The target is a DUF2914 domain-containing protein from Thermoanaerobaculum.

Target sequence: MAKKGLLAVACGVLLATGLWAAEPQATAVVGTGVENRQPQGVGEEFPSQVGALFCFSEVKNYEGTLLHVWFHGEKEVARIELPVKGERFRTWSKKRIPASWTGPWRVEVQTADGKVLAEAKFTVKD

Starting antibody Fv (heavy chain H:, light chain L:, each numbered sequentially; unprefixed residues are the target's): VH: EVQLVESGGDLVKPGGSLKLSCAASGFTFSSYPMSWVRQTPDKRLEWVATIFPDGSSTYYPDSVKGRFTISRDNAKNTLYLQMSSLKSEDSAMYYCARGDEPDDDVFEYWGQGTLVTVSA VL: DIVMTQSPSSLTVTAGEKVTMSCTSSQSLLDSDTGVNYLTWYQQKPGQPPKVLIYWASNRESGVPDRFTGSGSGTDFTLTISSVQAEDLAVYYCQNSYSKVRTFGGGTKLELK

Every structure and binding effect here is a computed judgment of a predicted interface, not a measurement.

## Step 1: H:Asp54, H:Glu101 and L:Asn59

The swaps are H:aspartate 54 to serine in CDR-H2, H:glutamate 101 to aspartate in CDR-H3 and L:asparagine 59 to threonine in CDR-L2. H:Asp54 has no consistent contact, H:Glu101 grazes Lys95, and L:Asn59 grazes Gly51.

On this prediction, the swaps would make binding weaker, so the starting sequence remains the working design. The variant has no reliable placement on the target. Aspartate keeps the charge at H:101 but shortens its reach, which may matter, though the other swaps could also be responsible.

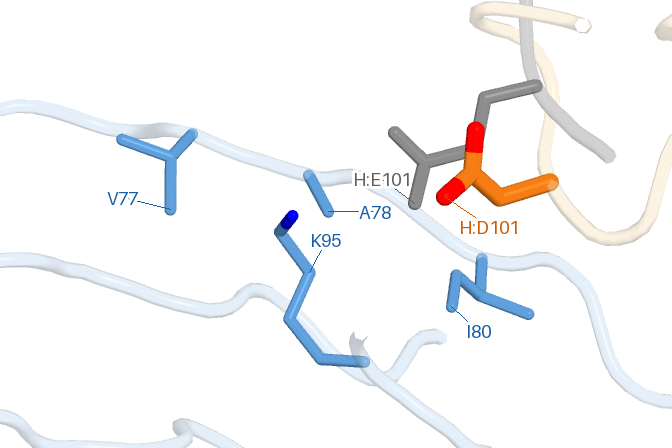
H:glutamate 101 to aspartate, overlaid on the earlier pose near Ile80 and Lys95, with the old side chain gray, the new one orange and target residues blue. Here and below, any dashes link polar atoms that lie close in one sampled model; a bond that most other predictions lack is treated as absent in the text.

## Step 2: H:Ser31 and L:Val36

H:serine 31 to asparagine in CDR-H1 comes with L:valine 36 to isoleucine in CDR-L1. The serine hydrogen-bonds to Glu81, and the valine rests against Pro98.

Predicted affinity decreases sharply relative to the working design, and neither swap is kept. No dependable pose emerges. Both replacements are chemically mild but larger, so crowding at either site is a possible cause.

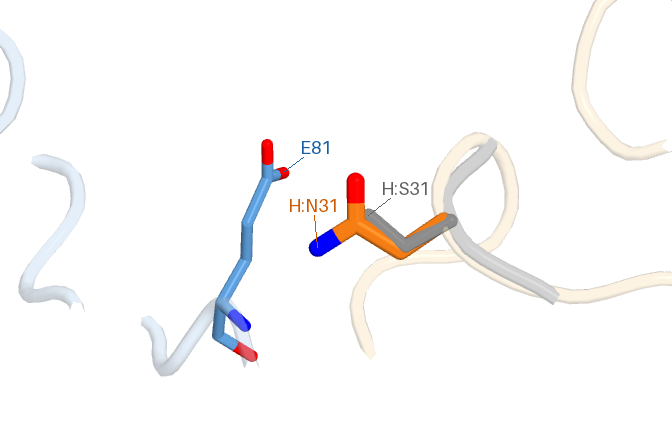
H:serine 31 to asparagine, overlaid on the earlier pose beside Glu81.

## Step 3: H:Glu101 and L:Glu61

This step pairs H:glutamate 101 to glycine with L:glutamate 61 to leucine in CDR-L2. H:Glu101 lightly touches Lys95, while L:Glu61 forms salt bridges with Lys94 and Arg96.

The model indicates greatly impaired binding, and the working design stands. The variant's position is uncertain. Both swaps remove negative charge facing the basic stretch from Lys94 to Arg96, a likely cost, and glycine may also loosen CDR-H3.

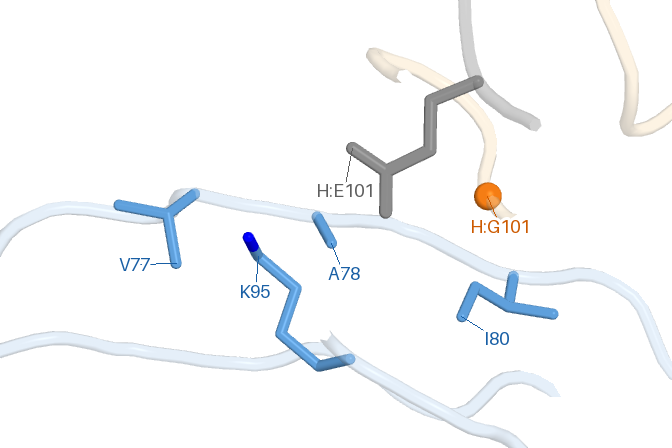
H:glutamate 101 to glycine, shown with Val77, Ala78, Ile80 and Lys95.

## Step 4: H:Glu108 and L:Glu61

The swaps are H:glutamate 108 to leucine in CDR-H3 and L:glutamate 61 to lysine. Both glutamates pair with Arg96, and L:Glu61 also pairs with Lys94.

The computed outcome is a large loss of binding, so both glutamates stay. There is no trustworthy pose to inspect. Leucine cannot offset the arginine's charge, and lysine would plausibly repel the residues that L:Glu61 attracts.

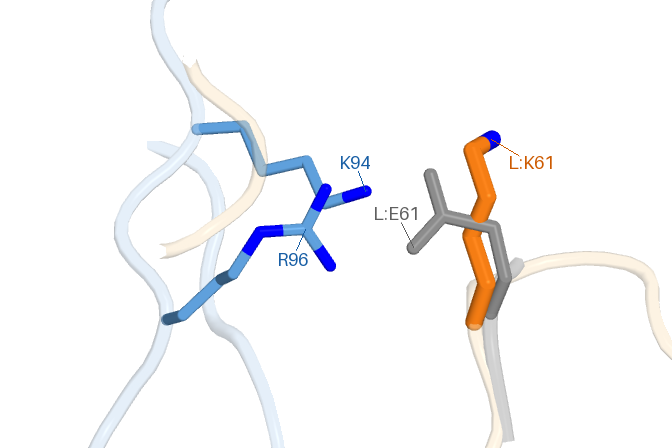
L:glutamate 61 to lysine, overlaid on the earlier pose beside Lys94 and Arg96.

## Step 5: H:Thr28 and L:Val36

H:threonine 28 to isoleucine in CDR-H1 accompanies L:valine 36 to serine. The threonine lies against Glu81, and the valine against Pro98.

With these swaps, the binder is predicted to hold the target more tightly, and both enter the working design. H:Ile28 covers Glu81, Leu82 and Pro83, whereas L:Ser36 only brushes Pro98. Elsewhere, L:Thr34 now packs against Pro98 and H:Asp100 against Lys94, while H:Ser31 loses its hydrogen bond to Glu81.

Isoleucine probably buries more nonpolar surface along this strand, and the smaller serine may let CDR-L1 settle differently. Their contributions cannot be separated.

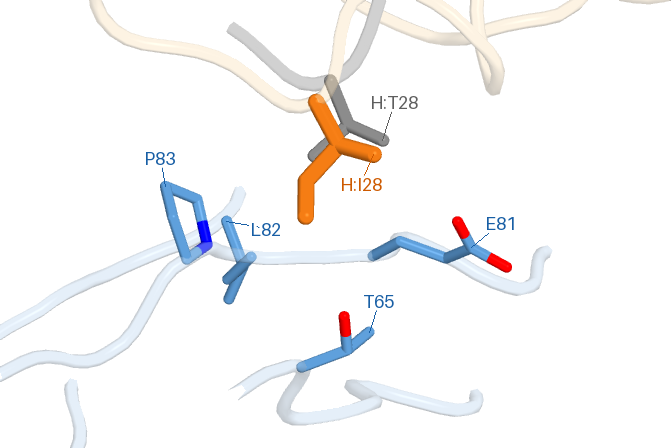
H:threonine 28 to isoleucine, shown with Thr65, Glu81, Leu82 and Pro83.

## Step 6: H:Tyr32 and H:Pro102

The swaps are H:tyrosine 32 to serine in CDR-H1 and H:proline 102 to valine in CDR-H3. Both old residues skim Ile80, and the proline also skims Arg79.

Against the working design, the predicted result is a loss, and the pair is dropped. H:Ser32 makes no lasting contact, while H:Val102 packs against Ala78, Ile80 and Lys95. H:Glu108 gains a salt bridge to Lys94, but H:Asp100 loses its packing and salt bridge there, and H:Glu101 stops packing against Lys95.

Proline may hold the loop in a shape that serves its neighbors, so valine's extra contacts could come at their expense. Removing the tyrosine ring may also contribute.

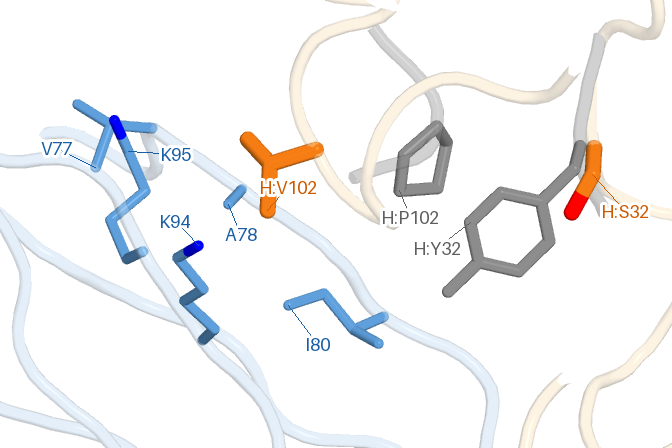
H:proline 102 to valine and H:tyrosine 32 to serine, with the old binder overlaid on the new pose near Ala78, Ile80, Lys94 and Lys95.

## Step 7: H:Pro102 and L:Asp33

H:proline 102 to tyrosine comes with L:aspartate 33 to valine in CDR-L1. The proline sits at the edge of Arg79 and Ile80, and the aspartate at the edge of Ser100 and Trp101.

On this prediction, the pair would make binding much weaker, and neither is adopted. The variant finds no convincing pose. The light original contacts do not explain so large an effect, although altered loop shape or lost negative charge might.

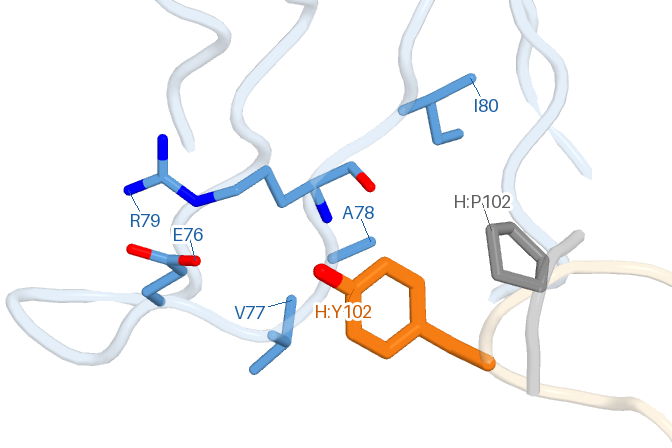
H:proline 102 to tyrosine, overlaid on the earlier pose beside target residues Glu76 to Ile80.

## Step 8: H:Asp104, L:Asp33 and L:Glu61

The swaps are H:aspartate 104 to glycine in CDR-H3, L:aspartate 33 to serine and L:glutamate 61 to proline. H:Asp104 forms a salt bridge with Arg96, L:Asp33 brushes Ser100 and Trp101, and L:Glu61 pairs with Lys94 and Arg96.

Modelled affinity falls steeply, leaving the working design unchanged. The complex cannot be placed with confidence. Stripping acidic partners from Arg96 is a likely cause, and glycine and proline could also disturb the backbone.

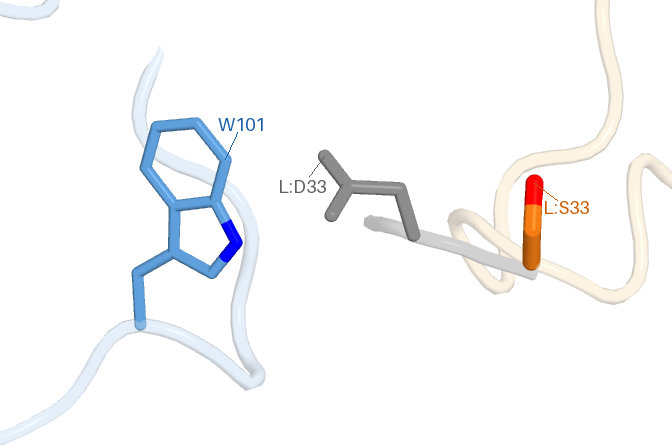
L:aspartate 33 to serine, overlaid on the earlier pose beside Trp101.

## Step 9: H:Ile28, H:Glu101 and H:Pro102

This step combines H:isoleucine 28 to leucine, H:glutamate 101 to tyrosine and H:proline 102 to arginine. H:Ile28 covers Glu81 to Pro83, and H:Pro102 grazes Arg79 and Ile80. In the current working design, H:Glu101 packs against Lys95, forms a salt bridge with it and hydrogen-bonds to the Arg96 backbone.

The model points to severely impaired binding, and all are discarded. No reliable pose results. Losing the glutamate and adding an arginine next door probably makes CDR-H3 a poor match for this basic surface.

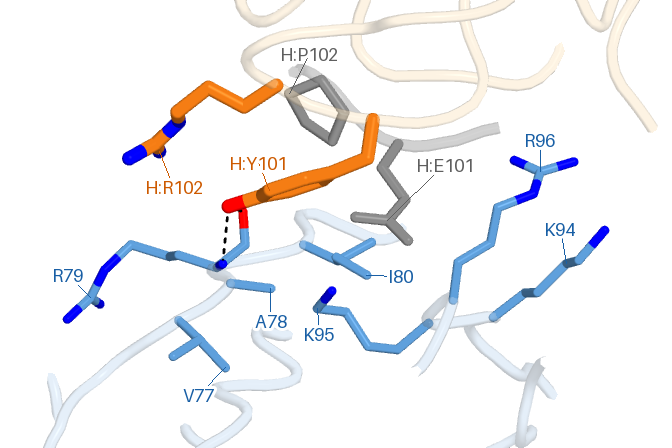
H:glutamate 101 to tyrosine and H:proline 102 to arginine, shown with Arg79, Ile80, Lys94, Lys95 and Arg96.

## Step 10: H:Asp100, L:Asp33 and L:Glu61

The swaps are H:aspartate 100 to glutamate in CDR-H3, L:aspartate 33 to tryptophan and L:glutamate 61 to arginine. H:Asp100 and L:Glu61 each pair with Lys94 and Arg96, and H:Asp100 also packs against Lys94. L:Asp33 lightly touches Ser100 and Trp101.

The expected outcome is a large loss of binding, so nothing carries forward. The variant's placement is unresolved. Charge reversal at L:61 is the most obvious suspect, though the added length at H:100 and bulk at L:33 may also fit badly.

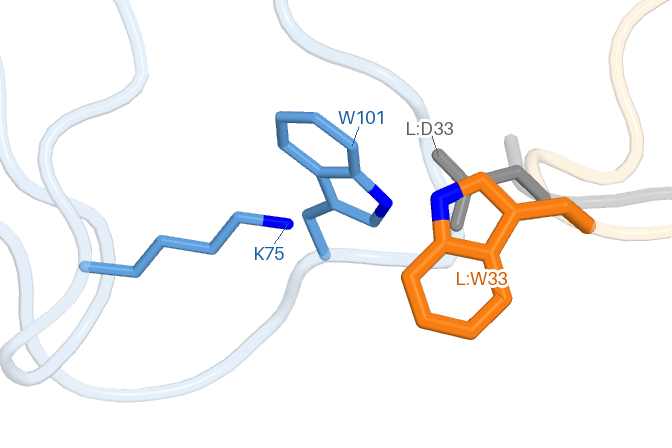
L:aspartate 33 to tryptophan, overlaid on the earlier pose near Lys75 and Trp101.

## Step 11: H:Phe27, H:Glu101 and L:Asp33

H:phenylalanine 27 to tryptophan in CDR-H1 joins H:glutamate 101 to arginine and L:aspartate 33 to asparagine. H:Phe27 grazes Pro83, H:Glu101 engages Lys95 and the Arg96 backbone, and L:Asp33 skims Ser100 and Trp101.

This binder is predicted to hold the target far more loosely, and the working design stays. It has no dependable pose. Arginine at H:101 would face Lys95 with a like charge, a plausible cause that the accompanying swaps leave unproven.

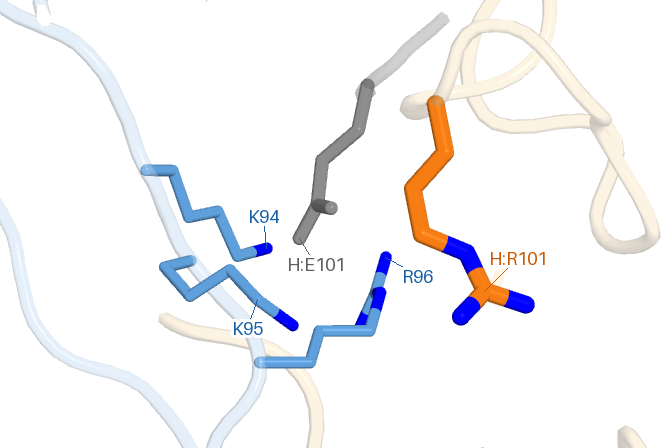
H:glutamate 101 to arginine, overlaid on the earlier pose beside Lys94, Lys95 and Arg96.

## Step 12: H:Val106 and L:Gly35

The swaps are H:valine 106 to glutamine in CDR-H3 and L:glycine 35 to lysine in CDR-L1. The valine now only brushes Arg96, and the glycine brushes Ser100.

Compared with the working design, the computed result is a gain, and both swaps carry forward. H:Gln106 remains in slight contact with Arg96, while L:Lys35 packs against Ser100. H:Glu101 gains a salt bridge to Arg96, and H:Pro102 packs against Ile80. Meanwhile, H:Glu108 and L:Glu61 lose their bridges to Arg96, and H:Asp100 stops packing against Lys94.

Lysine may help by supplying a side chain where glycine has none, at a site outside the basic stretch. With so much rearrangement, neither swap can take sole credit.

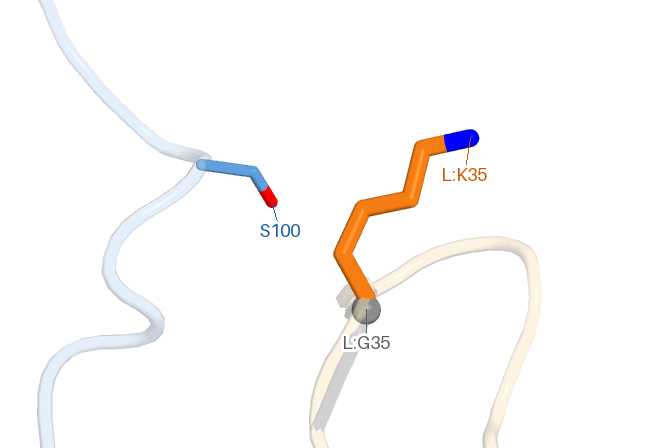
L:glycine 35 to lysine, shown beside Ser100.

## Step 13: H:Ile28, H:Tyr32 and L:Tyr55

The swaps are H:isoleucine 28 to leucine, H:tyrosine 32 to serine and, in the framework, L:tyrosine 55 to valine. H:Ile28 lies against Thr65 and Glu81 to Pro83, and H:Tyr32 grazes Ile80. L:Tyr55 packs against Gly51 and Arg96 and hydrogen-bonds to the backbone of Gly51 and Ala52.

On this prediction, binding would become much weaker, so none is retained. No credible pose is found. Valine has neither the reach nor the hydroxyl of L:Tyr55, which likely matters, but both heavy-chain swaps also appear in earlier predicted losses.

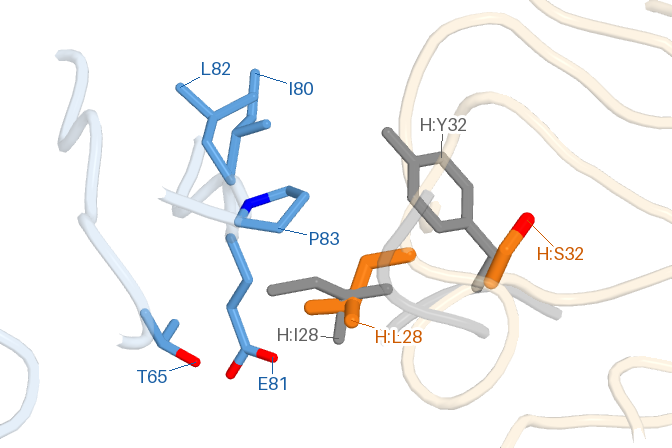
H:isoleucine 28 to leucine and H:tyrosine 32 to serine, shown with Thr65 and Ile80 to Pro83.

## Step 14: H:Asp100, H:Gln106 and L:Tyr38

This step combines H:aspartate 100 to asparagine, H:glutamine 106 to isoleucine and L:tyrosine 38 to leucine in CDR-L1. H:Asp100 forms salt bridges with Lys94 and Arg96, H:Gln106 brushes Arg96, and L:Tyr38 has no consistent contact.

Predicted affinity increases, and all these swaps join the working design. H:Asn100 packs against Lys94 and hydrogen-bonds to its backbone, H:Ile106 packs against Arg96, and L:Leu38 stays out of steady contact. H:Glu108 now pairs with Lys94 and Arg96, and L:Glu61 regains Arg96. H:Glu101 gives up its bridge to Arg96, and H:Pro102 its packing against Ile80.

The charge at H:100 appears dispensable here, perhaps because other acids take over while the amide engages the backbone. Isoleucine may also add nonpolar contact along the arginine, though no swap is tested alone.

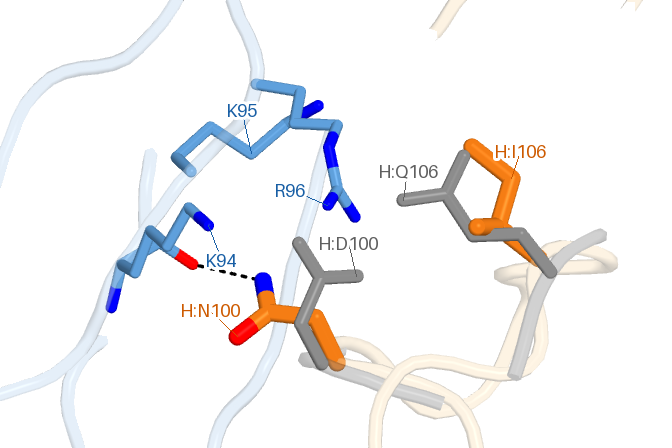
H:aspartate 100 to asparagine and H:glutamine 106 to isoleucine, shown with Lys94, Lys95 and Arg96.

## Step 15: L:Asp33 and L:Val101

L:aspartate 33 to glutamate comes with L:valine 101 to isoleucine in CDR-L3. The aspartate now makes a backbone hydrogen bond with the target's Trp101, and the valine has no stable contact.

The model indicates essentially unaltered binding, so the working design is kept as it is. L:Glu33 preserves the hydrogen bond, packs against Trp101 and forms a salt bridge with Lys75, while L:Ile101 still makes no steady contact. The added contacts bring no clear benefit, possibly because an exposed salt bridge barely repays the cost of fixing flexible side chains.

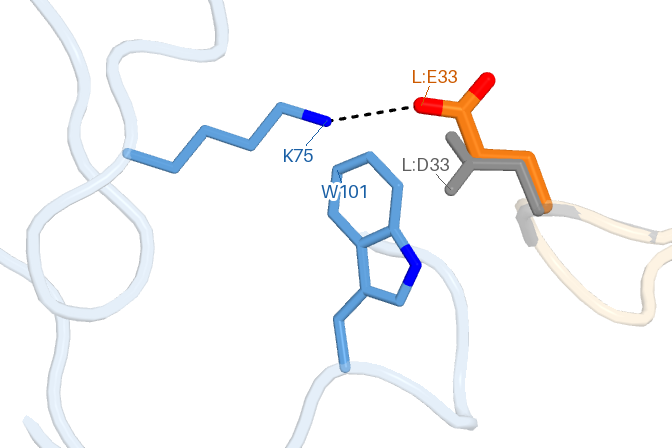
L:aspartate 33 to glutamate, shown with Lys75 and Trp101.

## Step 16: L:Lys35 and L:Glu61

The swaps are L:lysine 35 to arginine and L:glutamate 61 to alanine. The lysine rests against Ser100, and the glutamate pairs with Lys94 and Arg96.

The modelled outcome is a large loss of binding, and both are set aside. The variant lacks a reliable pose. Arginine preserves the charge at L:35, so removal of the L:61 carboxylate is the likelier cause.

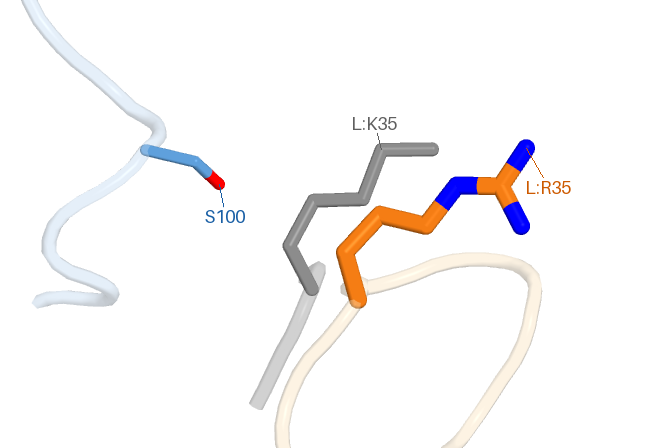
L:lysine 35 to arginine, overlaid on the earlier pose beside Ser100.

## The resulting design

The best design overall comes from step 14: VH: EVQLVESGGDLVKPGGSLKLSCAASGFIFSSYPMSWVRQTPDKRLEWVATIFPDGSSTYYPDSVKGRFTISRDNAKNTLYLQMSSLKSEDSAMYYCARGNEPDDDIFEYWGQGTLVTVSA VL: DIVMTQSPSSLTVTAGEKVTMSCTSSQSLLDSDTKSNLLTWYQQKPGQPPKVLIYWASNRESGVPDRFTGSGSGTDFTLTISSVQAEDLAVYYCQNSYSKVRTFGGGTKLELK

It differs from the start by H:Ile28, H:Asn100, H:Ile106, L:Lys35, L:Ser36 and L:Leu38. It is predicted to bind far better, and its interface is modelled with confidence.

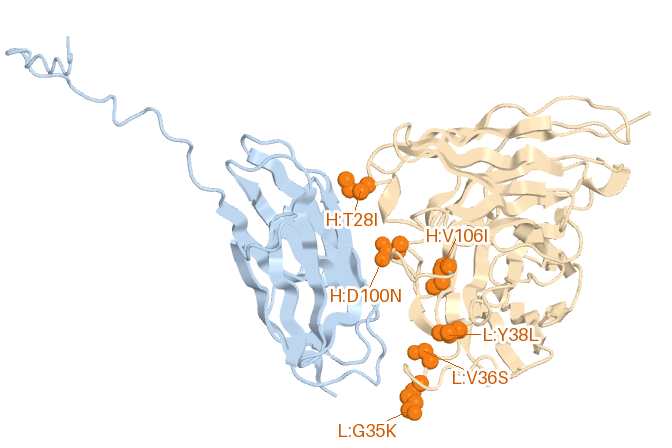
The whole final complex, with the target pale blue, the binder pale orange and side chains that differ from the start as orange spheres.

## What the target wants

The predictions favor acidic side chains around the target's Lys94, Lys95 and Arg96. L:Glu61 and H:Glu108 pair with Lys94 and Arg96, H:Asp104 with Arg96, and H:Glu101 with Lys95. Every variant replacing L:Glu61 or H:Glu101 is predicted to bind worse, though always alongside other swaps. H:100 is the exception among these acidic positions, accepting a neutral asparagine that bonds to the Lys94 backbone.

Around these charges, the predictions favor aromatic and branched nonpolar packing. L:Tyr55 meets Gly51 and Arg96, L:Trp56 covers Arg96 to Pro98, H:Ile106 lies along Arg96, and H:Ile28 covers Glu81 to Pro83, with H:Ser31 against Glu81. At the target loop from Pro98 to Trp101, the favored set is an acid at L:33, threonine at L:34, lysine at L:35 and a small serine at L:36.

The predictions argue against positive charge facing the basic stretch, removing several acids together, and replacing H:Pro102 or L:Tyr55. Because the swaps all come in groups, these preferences are inferences, best supported where a pattern recurs.